Interviewer: The target is the CRISPR type III-B/RAMP module-associated protein Cmr5 from an Acidobacteriota bacterium: MRNLAQKRARFALECVQEANRDLNETELEKFSSFAAGSPSVILQNGFGQALVFWLSKGKSRHLKVYDALGKWLKEQGFLKAFNADRRVELIEELCEMDQRKYLAAQKESLAFLEWYKRFANSNLGG

The starting nanobody, numbered sequentially along its chain, is: QVQLVESGGGLVQAGGSLRLSCAASESISRFRIMGWFRQAPGPEREFVATIVIKNNGTYYRNSVKGRFTISRDNAKNTVYLQMNNMKPEDTAVYYCAAIKNARIPPRGDWDYWGQGTQVTVSS

Computed backbone of the complex, before any changes:
Amino acid sequence: MRNLAQKRARFALECVQEANRDLNETELEKFSSFAAGSPSVILQNGFGQALVFWLSKGKSRHLKVYDALGKWLKEQGFLKAFNADRRVELIEELCEMDQRKYLAAQKESLAFLEWYKRFANSNLGG
Amino acid sequence: QVQLVESGGGLVQAGGSLRLSCAASESISRFRIMGWFRQAPGPEREFVATIVIKNNGTYYRNSVKGRFTISRDNAKNTVYLQMNNMKPEDTAVYYCAAIKNARIPPRGDWDYWGQGTQVTVSS
């Protein structure tokens, strides 16, 4: 059984590979740049604010990061469900978390995004 | 068709307060998220605050935390933005917005937008 750090990295790579398949060359350049800054948005603004902000901007690069986090948090048991057809439900679940669970979800998301951003800015995602 | 109408904008001195209202043409209990955005001179609207209708969860732009408060009154179908300790940087047209559906359109836009209300903070 892989440890959490190995599972996190593998999941992040798979999400980046999905983005590379789904996005054209122009979108990929914007995606790579956005992914690189995504942990800072959470750190500077707060976890819930970052997610609402990305949902509000709604470009493919925002939604790829948003959906990768949603899928990973669901895989790690922080969310009951995640479905890209019902993205708002992530925000609603986040509001229902107690403080301990919320902060743990934030910490886990930041750890995931460190791998995600590295793969998004490397040839390994291609 | 849902309409959102903002009011309460105007001129205020730095350090002052204003309260914005956003009246909806239907019950706001039917929405999932409502929020406030603002646009200063420039190309992009920026997020200010949101309220999740289901449980009153709130999120704020970092620069307004502690100064602005979003709230709602279901009986009046209205969402409020209380803006305290205002700064010249808060000068903008403020827009109310709402999400009714669980999904966001491919462009990521919110389902409904108000016409905007001007807020000007003088030095």

Designer: All structures and binding effects here are predicted from computer models, not measured.

Interviewer: Does the binder's K54R variant, in CDR2, gain or lose affinity?

Designer: Neither, by prediction. Arginine retains lysine's salt bridge to target E96 and also rests against E92. Either positive side chain seems to suit this acidic patch. The starting design remains the parent sequence.

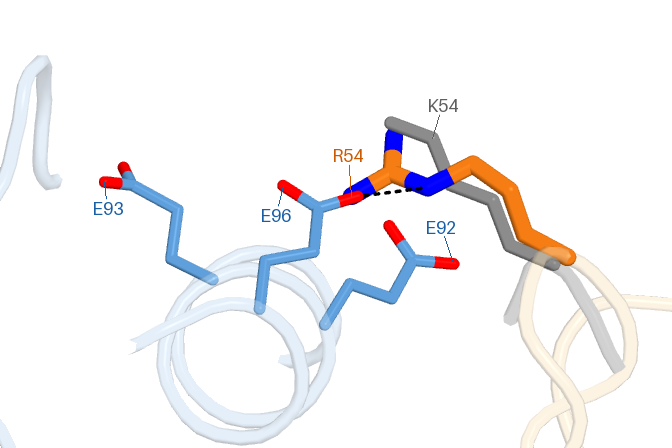
K54R beside target E92, E93 and E96, with the old side chain gray, the new one orange and target residues blue. Here and below, any dashes link polar atoms that lie close in one sampled model; the text counts only contacts that most of the models share.

Interviewer: Do I33T in CDR1 and G108D in CDR3 together compromise recognition?

Designer: Yes, predicted recognition suffers badly, and both are dropped. Binder I33 lies against the target's hydrophobic V88 and I91, while G108 only skims target residues 55 to 58. The variant has no reliable modelled pose. Threonine may be too small and polar, or the loop may need glycine's flexibility.

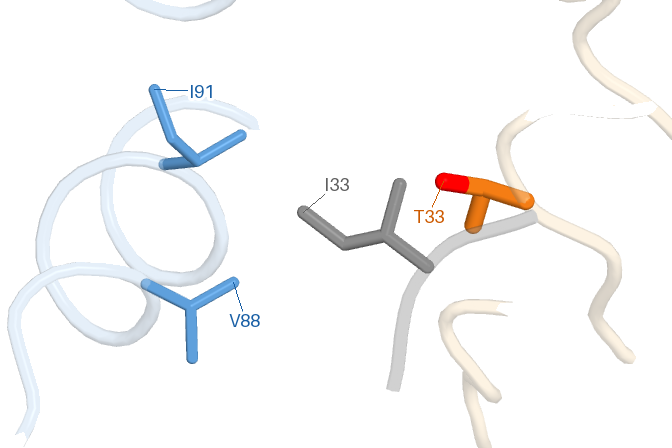
I33T with target V88 and I91.

Interviewer: If CDR3 carried R107N, would binding get stronger?

Designer: Yes, it is predicted to. Arginine hardly engages the target's K57, G58 and K59, whereas asparagine hydrogen-bonds to K59 and pairs backbones with G58. Binder G108 also gains a backbone bond to target K57. Removing a positive charge near two lysines plausibly helps. This becomes the parent sequence.

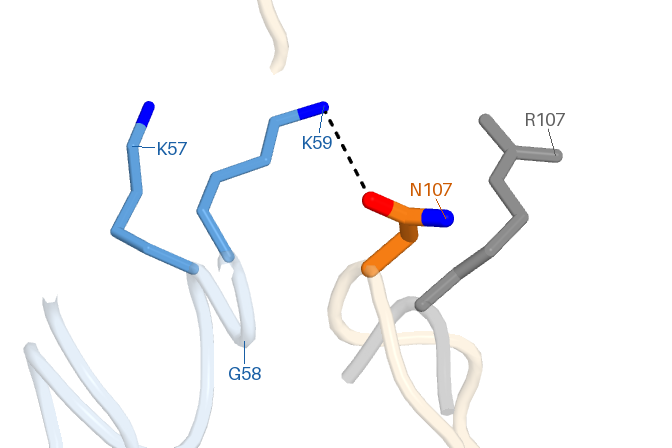
R107N with target K57, G58 and K59.

Interviewer: Would T50P and V52P, both in CDR2, be worth keeping?

Designer: No, predicted binding declines sharply. In the parent sequence, the binder's T50 grazes the target's V52, and the binder's own V52 sits against target E92 and C95. With the prolines, no dependable pose emerges. Proline lacks a backbone hydrogen-bond donor, so the pair may distort this strand.

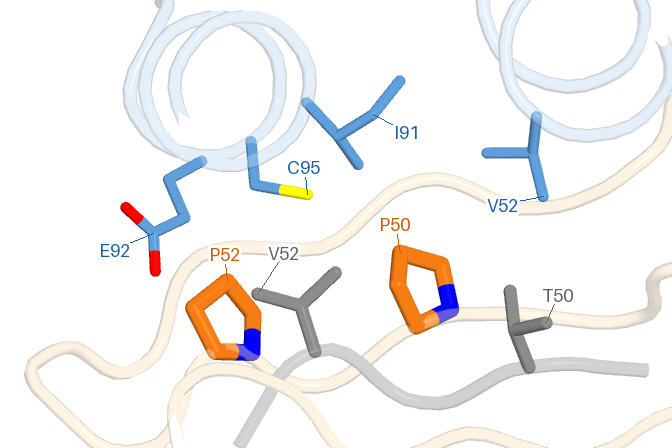
T50P and V52P with target V52, I91, E92 and C95.

Interviewer: Does combining I33L with K54R in the binder weaken binding?

Designer: No, the model has it strengthening, and both are carried forward. Leucine keeps the contact with target V88 but loses I91, whose backbone now accepts a hydrogen bond from binder Y59. R54 forms salt bridges to both E92 and E96 on the target, where lysine reaches only E96. K54R alone makes little difference in the starting design, but I33L is never tested alone, so the credit stays with the pair.

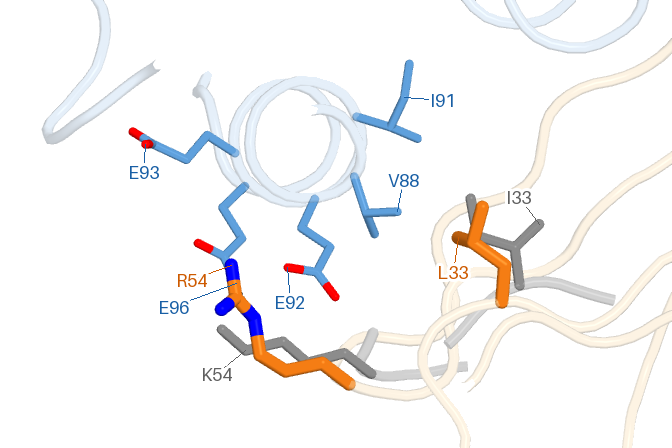
I33L and K54R with target V88, I91, E92, E93 and E96.

Interviewer: Assume N55I is introduced in CDR2. Is binding predicted to drop?

Designer: Yes, so it is left out. Asparagine hydrogen-bonds to target E96 and the backbone of E92. Isoleucine touches C95 and E96 but cannot make those bonds, and neighboring binder R54 loses its hold on E92. This spot appears to favor a polar side chain.

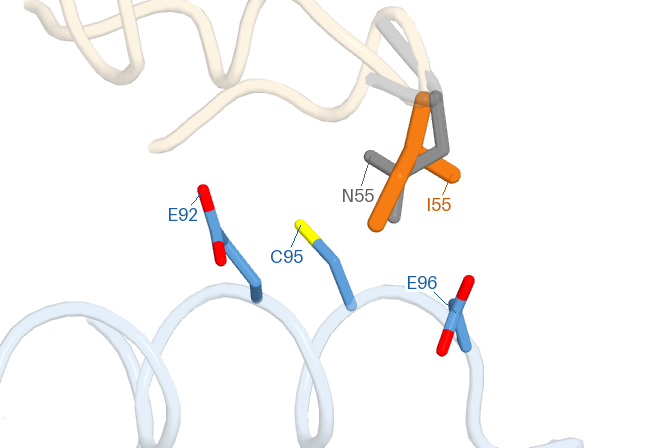
N55I with target E92, C95 and E96.

Interviewer: Is affinity gained or lost with A102R and R103K in CDR3?

Designer: Predicted affinity is about level, so the parent sequence stands. R102 preserves alanine's backbone bonds to target R87 and V88 and adds a salt bridge to E89, but brings its charge close to target R86. K103 trades a backbone bond with target D85 for a salt bridge. These gains and costs may cancel.

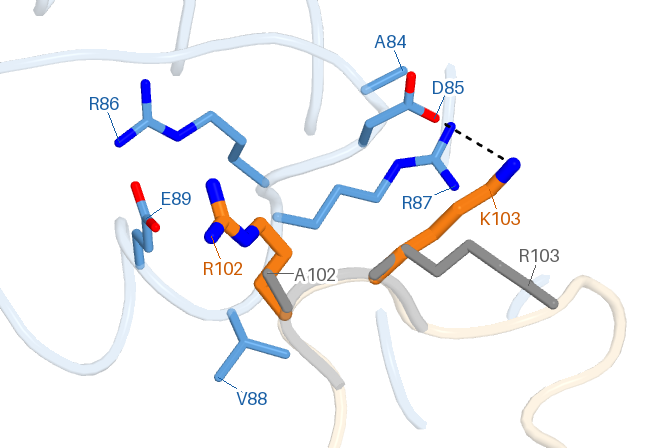
A102R and R103K with the target stretch from A84 to E89.

Interviewer: Does A102R paired with P105K, also in CDR3, compromise recognition?

Designer: No, predicted recognition improves, and this becomes the parent sequence. R102 again bridges to target E89 despite nearby R86, and binder R32 and I99 gain contact with target V88. Neither proline nor lysine at 105 touches the target consistently, so any contribution there may come through loop shape or overall charge. Neither replacement can be credited separately.

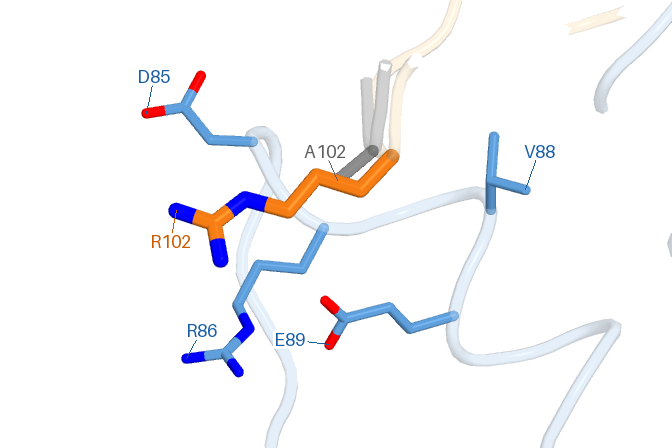
A102R with target D85, R86, V88 and E89.

Interviewer: Would V52I in the binder's CDR2 make binding stronger?

Designer: No, it is predicted to weaken greatly, and valine stays. Isoleucine keeps valine's contacts with target E92 and C95 and adds I91, so the contacts don't explain the loss. One possibility is that the site is too snug for an extra carbon.

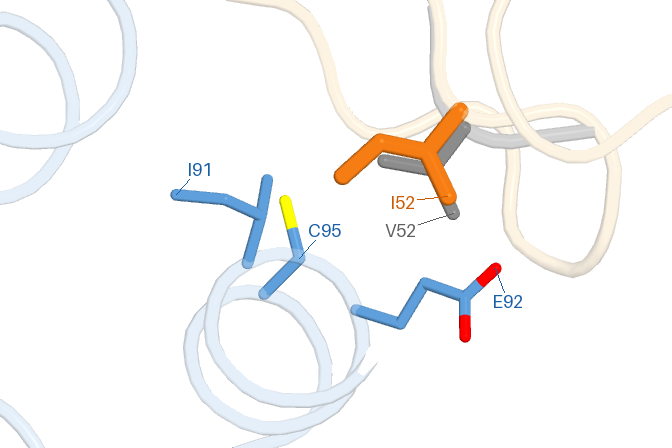
Binder V52I with target I91, E92 and C95.

Interviewer: Are N101S and N107E in CDR3 worth adopting together?

Designer: Not especially; computed binding barely changes, and they are not kept. Serine, like asparagine, only brushes target V88. N107 is by now only loosely in touch with the target, and glutamate there forms a salt bridge to target K59, with no evident net benefit.

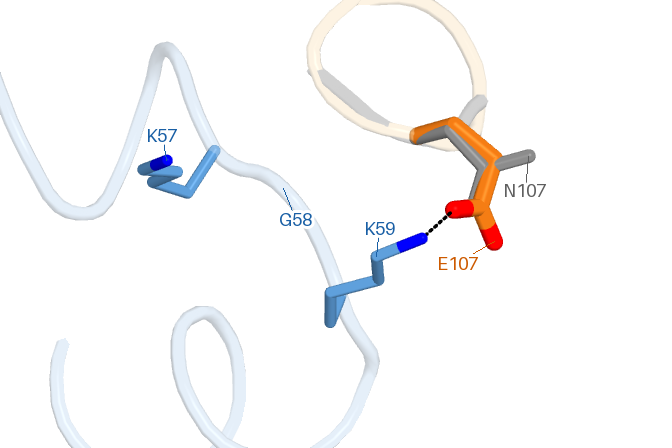
N107E with target K57, G58 and K59.

Interviewer: Do N55Q and G57D in CDR2 weaken binding?

Designer: Yes, severely in the prediction, so both are discarded. Glutamine still hydrogen-bonds to target E96 and also touches E92 and C95. Aspartate presses on C95, which glycine scarcely reaches, and binder Y59 loses its contacts with target I91. Crowding, or added negative charge near the target's glutamates, could be responsible, but the two replacements can't be separated.

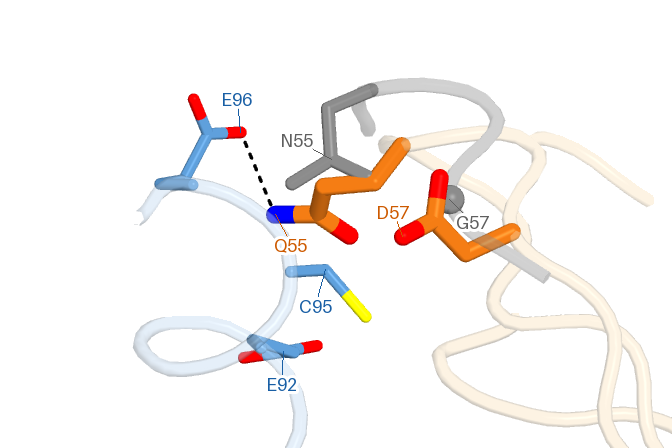
N55Q and G57D with target E92, C95 and E96.

Interviewer: Suppose the binder takes N107E alone. Is binding expected to fall?

Designer: Yes, it is expected to fall, so asparagine stays. This time glutamate makes no salt bridge and, like asparagine, merely skirts target K57, G58 and K59. Binder T50 also loses contact with target V52. The contacts offer little explanation, but nearby lysines evidently don't guarantee that an acid helps.

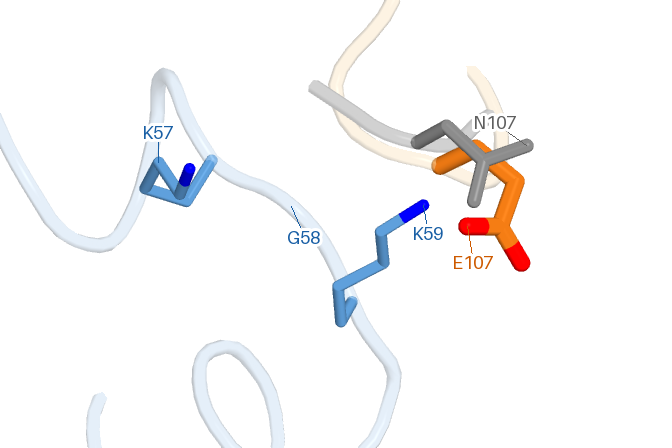
N107E on its own, with target K57, G58 and K59.

Interviewer: How does affinity respond to I99V with R103K in CDR3?

Designer: It shows no real predicted gain or loss, and the parent sequence is unchanged. The shorter valine largely gives up isoleucine's contact with target V88, while binder I104 picks one up. Lysine stays against target D85 and adds a salt bridge, which may also compensate.

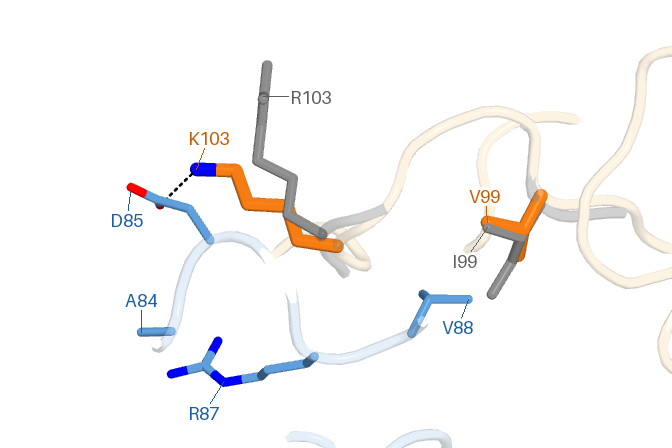
I99V and R103K with target A84, D85, R87 and V88.

Interviewer: Does I104M in CDR3 compromise recognition?

Designer: Yes, modelled recognition worsens, so isoleucine is retained. Methionine keeps the contact with target L55, reaches R87 and V88, and forms a backbone bond with D85. However, binder R32, N55 and I99 lose packing against target E92, E96 and V88, respectively. The longer side chain may shift how the whole binder sits.

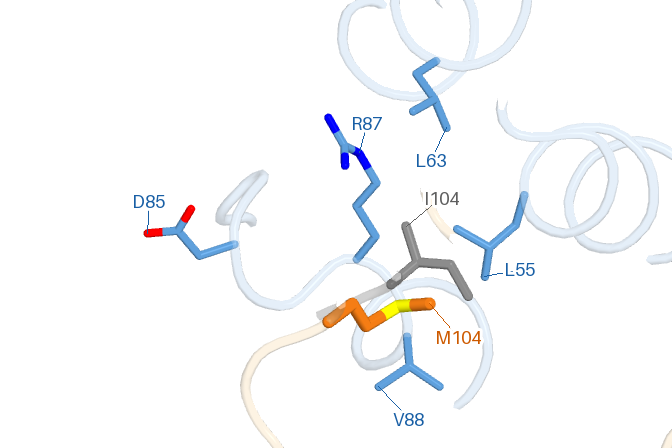
I104M with target L55, L63, D85, R87 and V88.

Interviewer: If the binder carried only N101S, would binding strengthen?

Designer: No, it is predicted to stay about the same, and the replacement is not adopted. Both side chains make only glancing contact with target V88, so little seems to depend on this choice.

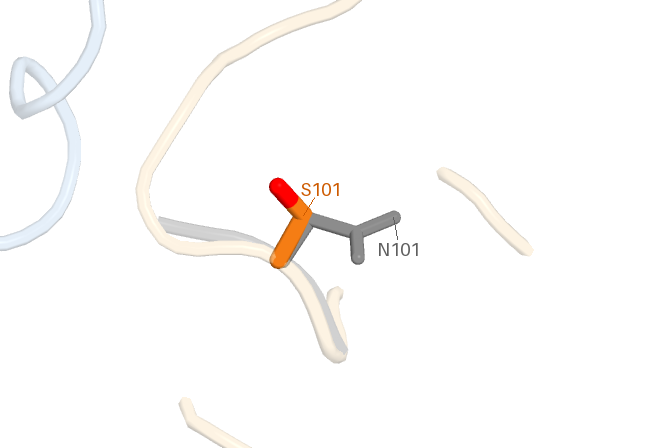
N101S, with no target residue close enough to be drawn.

Interviewer: Which design comes out best overall?

Designer: The one carrying I33L, K54R, A102R, P105K and R107N, with a confidently modelled interface and far better predicted binding than the start: QVQLVESGGGLVQAGGSLRLSCAASESISRFRLMGWFRQAPGPEREFVATIVIRNNGTYYRNSVKGRFTISRDNAKNTVYLQMNNMKPEDTAVYYCAAIKNRRIKPNGDWDYWGQGTQVTVSS

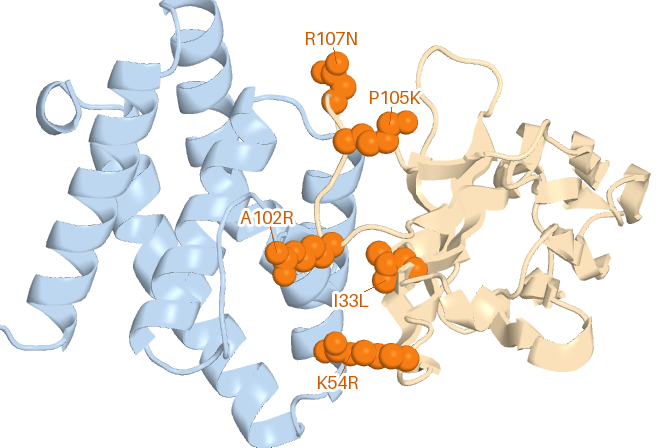
The whole final complex, with the target pale blue, the binder pale orange and side chains that differ from the start as orange spheres.

Interviewer: What does this target want from a binder?

Designer: The predictions favor hydrophobic contacts bordered by well-placed charges. Binder L33 covers target V88 and I91 in the final model, with I99 also on V88 and I104 on L55. The aromatic Y59 spans target G48, Q49, V52, I91 and C95, while binder F47 meets target V52, and F37 and W110 meet S56.

The target's acidic residues are matched by positive side chains: binder R32 and R54 at E92, R54 at E96, and R102 at E89, with R102's backbone also bonding to R87 and V88. Binder E44 pairs with target K57. Neutral, polar asparagine is favored at binder 55, beside target E96, and at 107, near the target's lysines.

The predictions argue against isoleucine at binder 52 or 55, methionine at 104, and arginine or a lone glutamate replacement at 107. They also disfavor the pairs I33T with G108D, T50P with V52P, and N55Q with G57D. A side chain that touches more of this target does not necessarily improve predicted binding.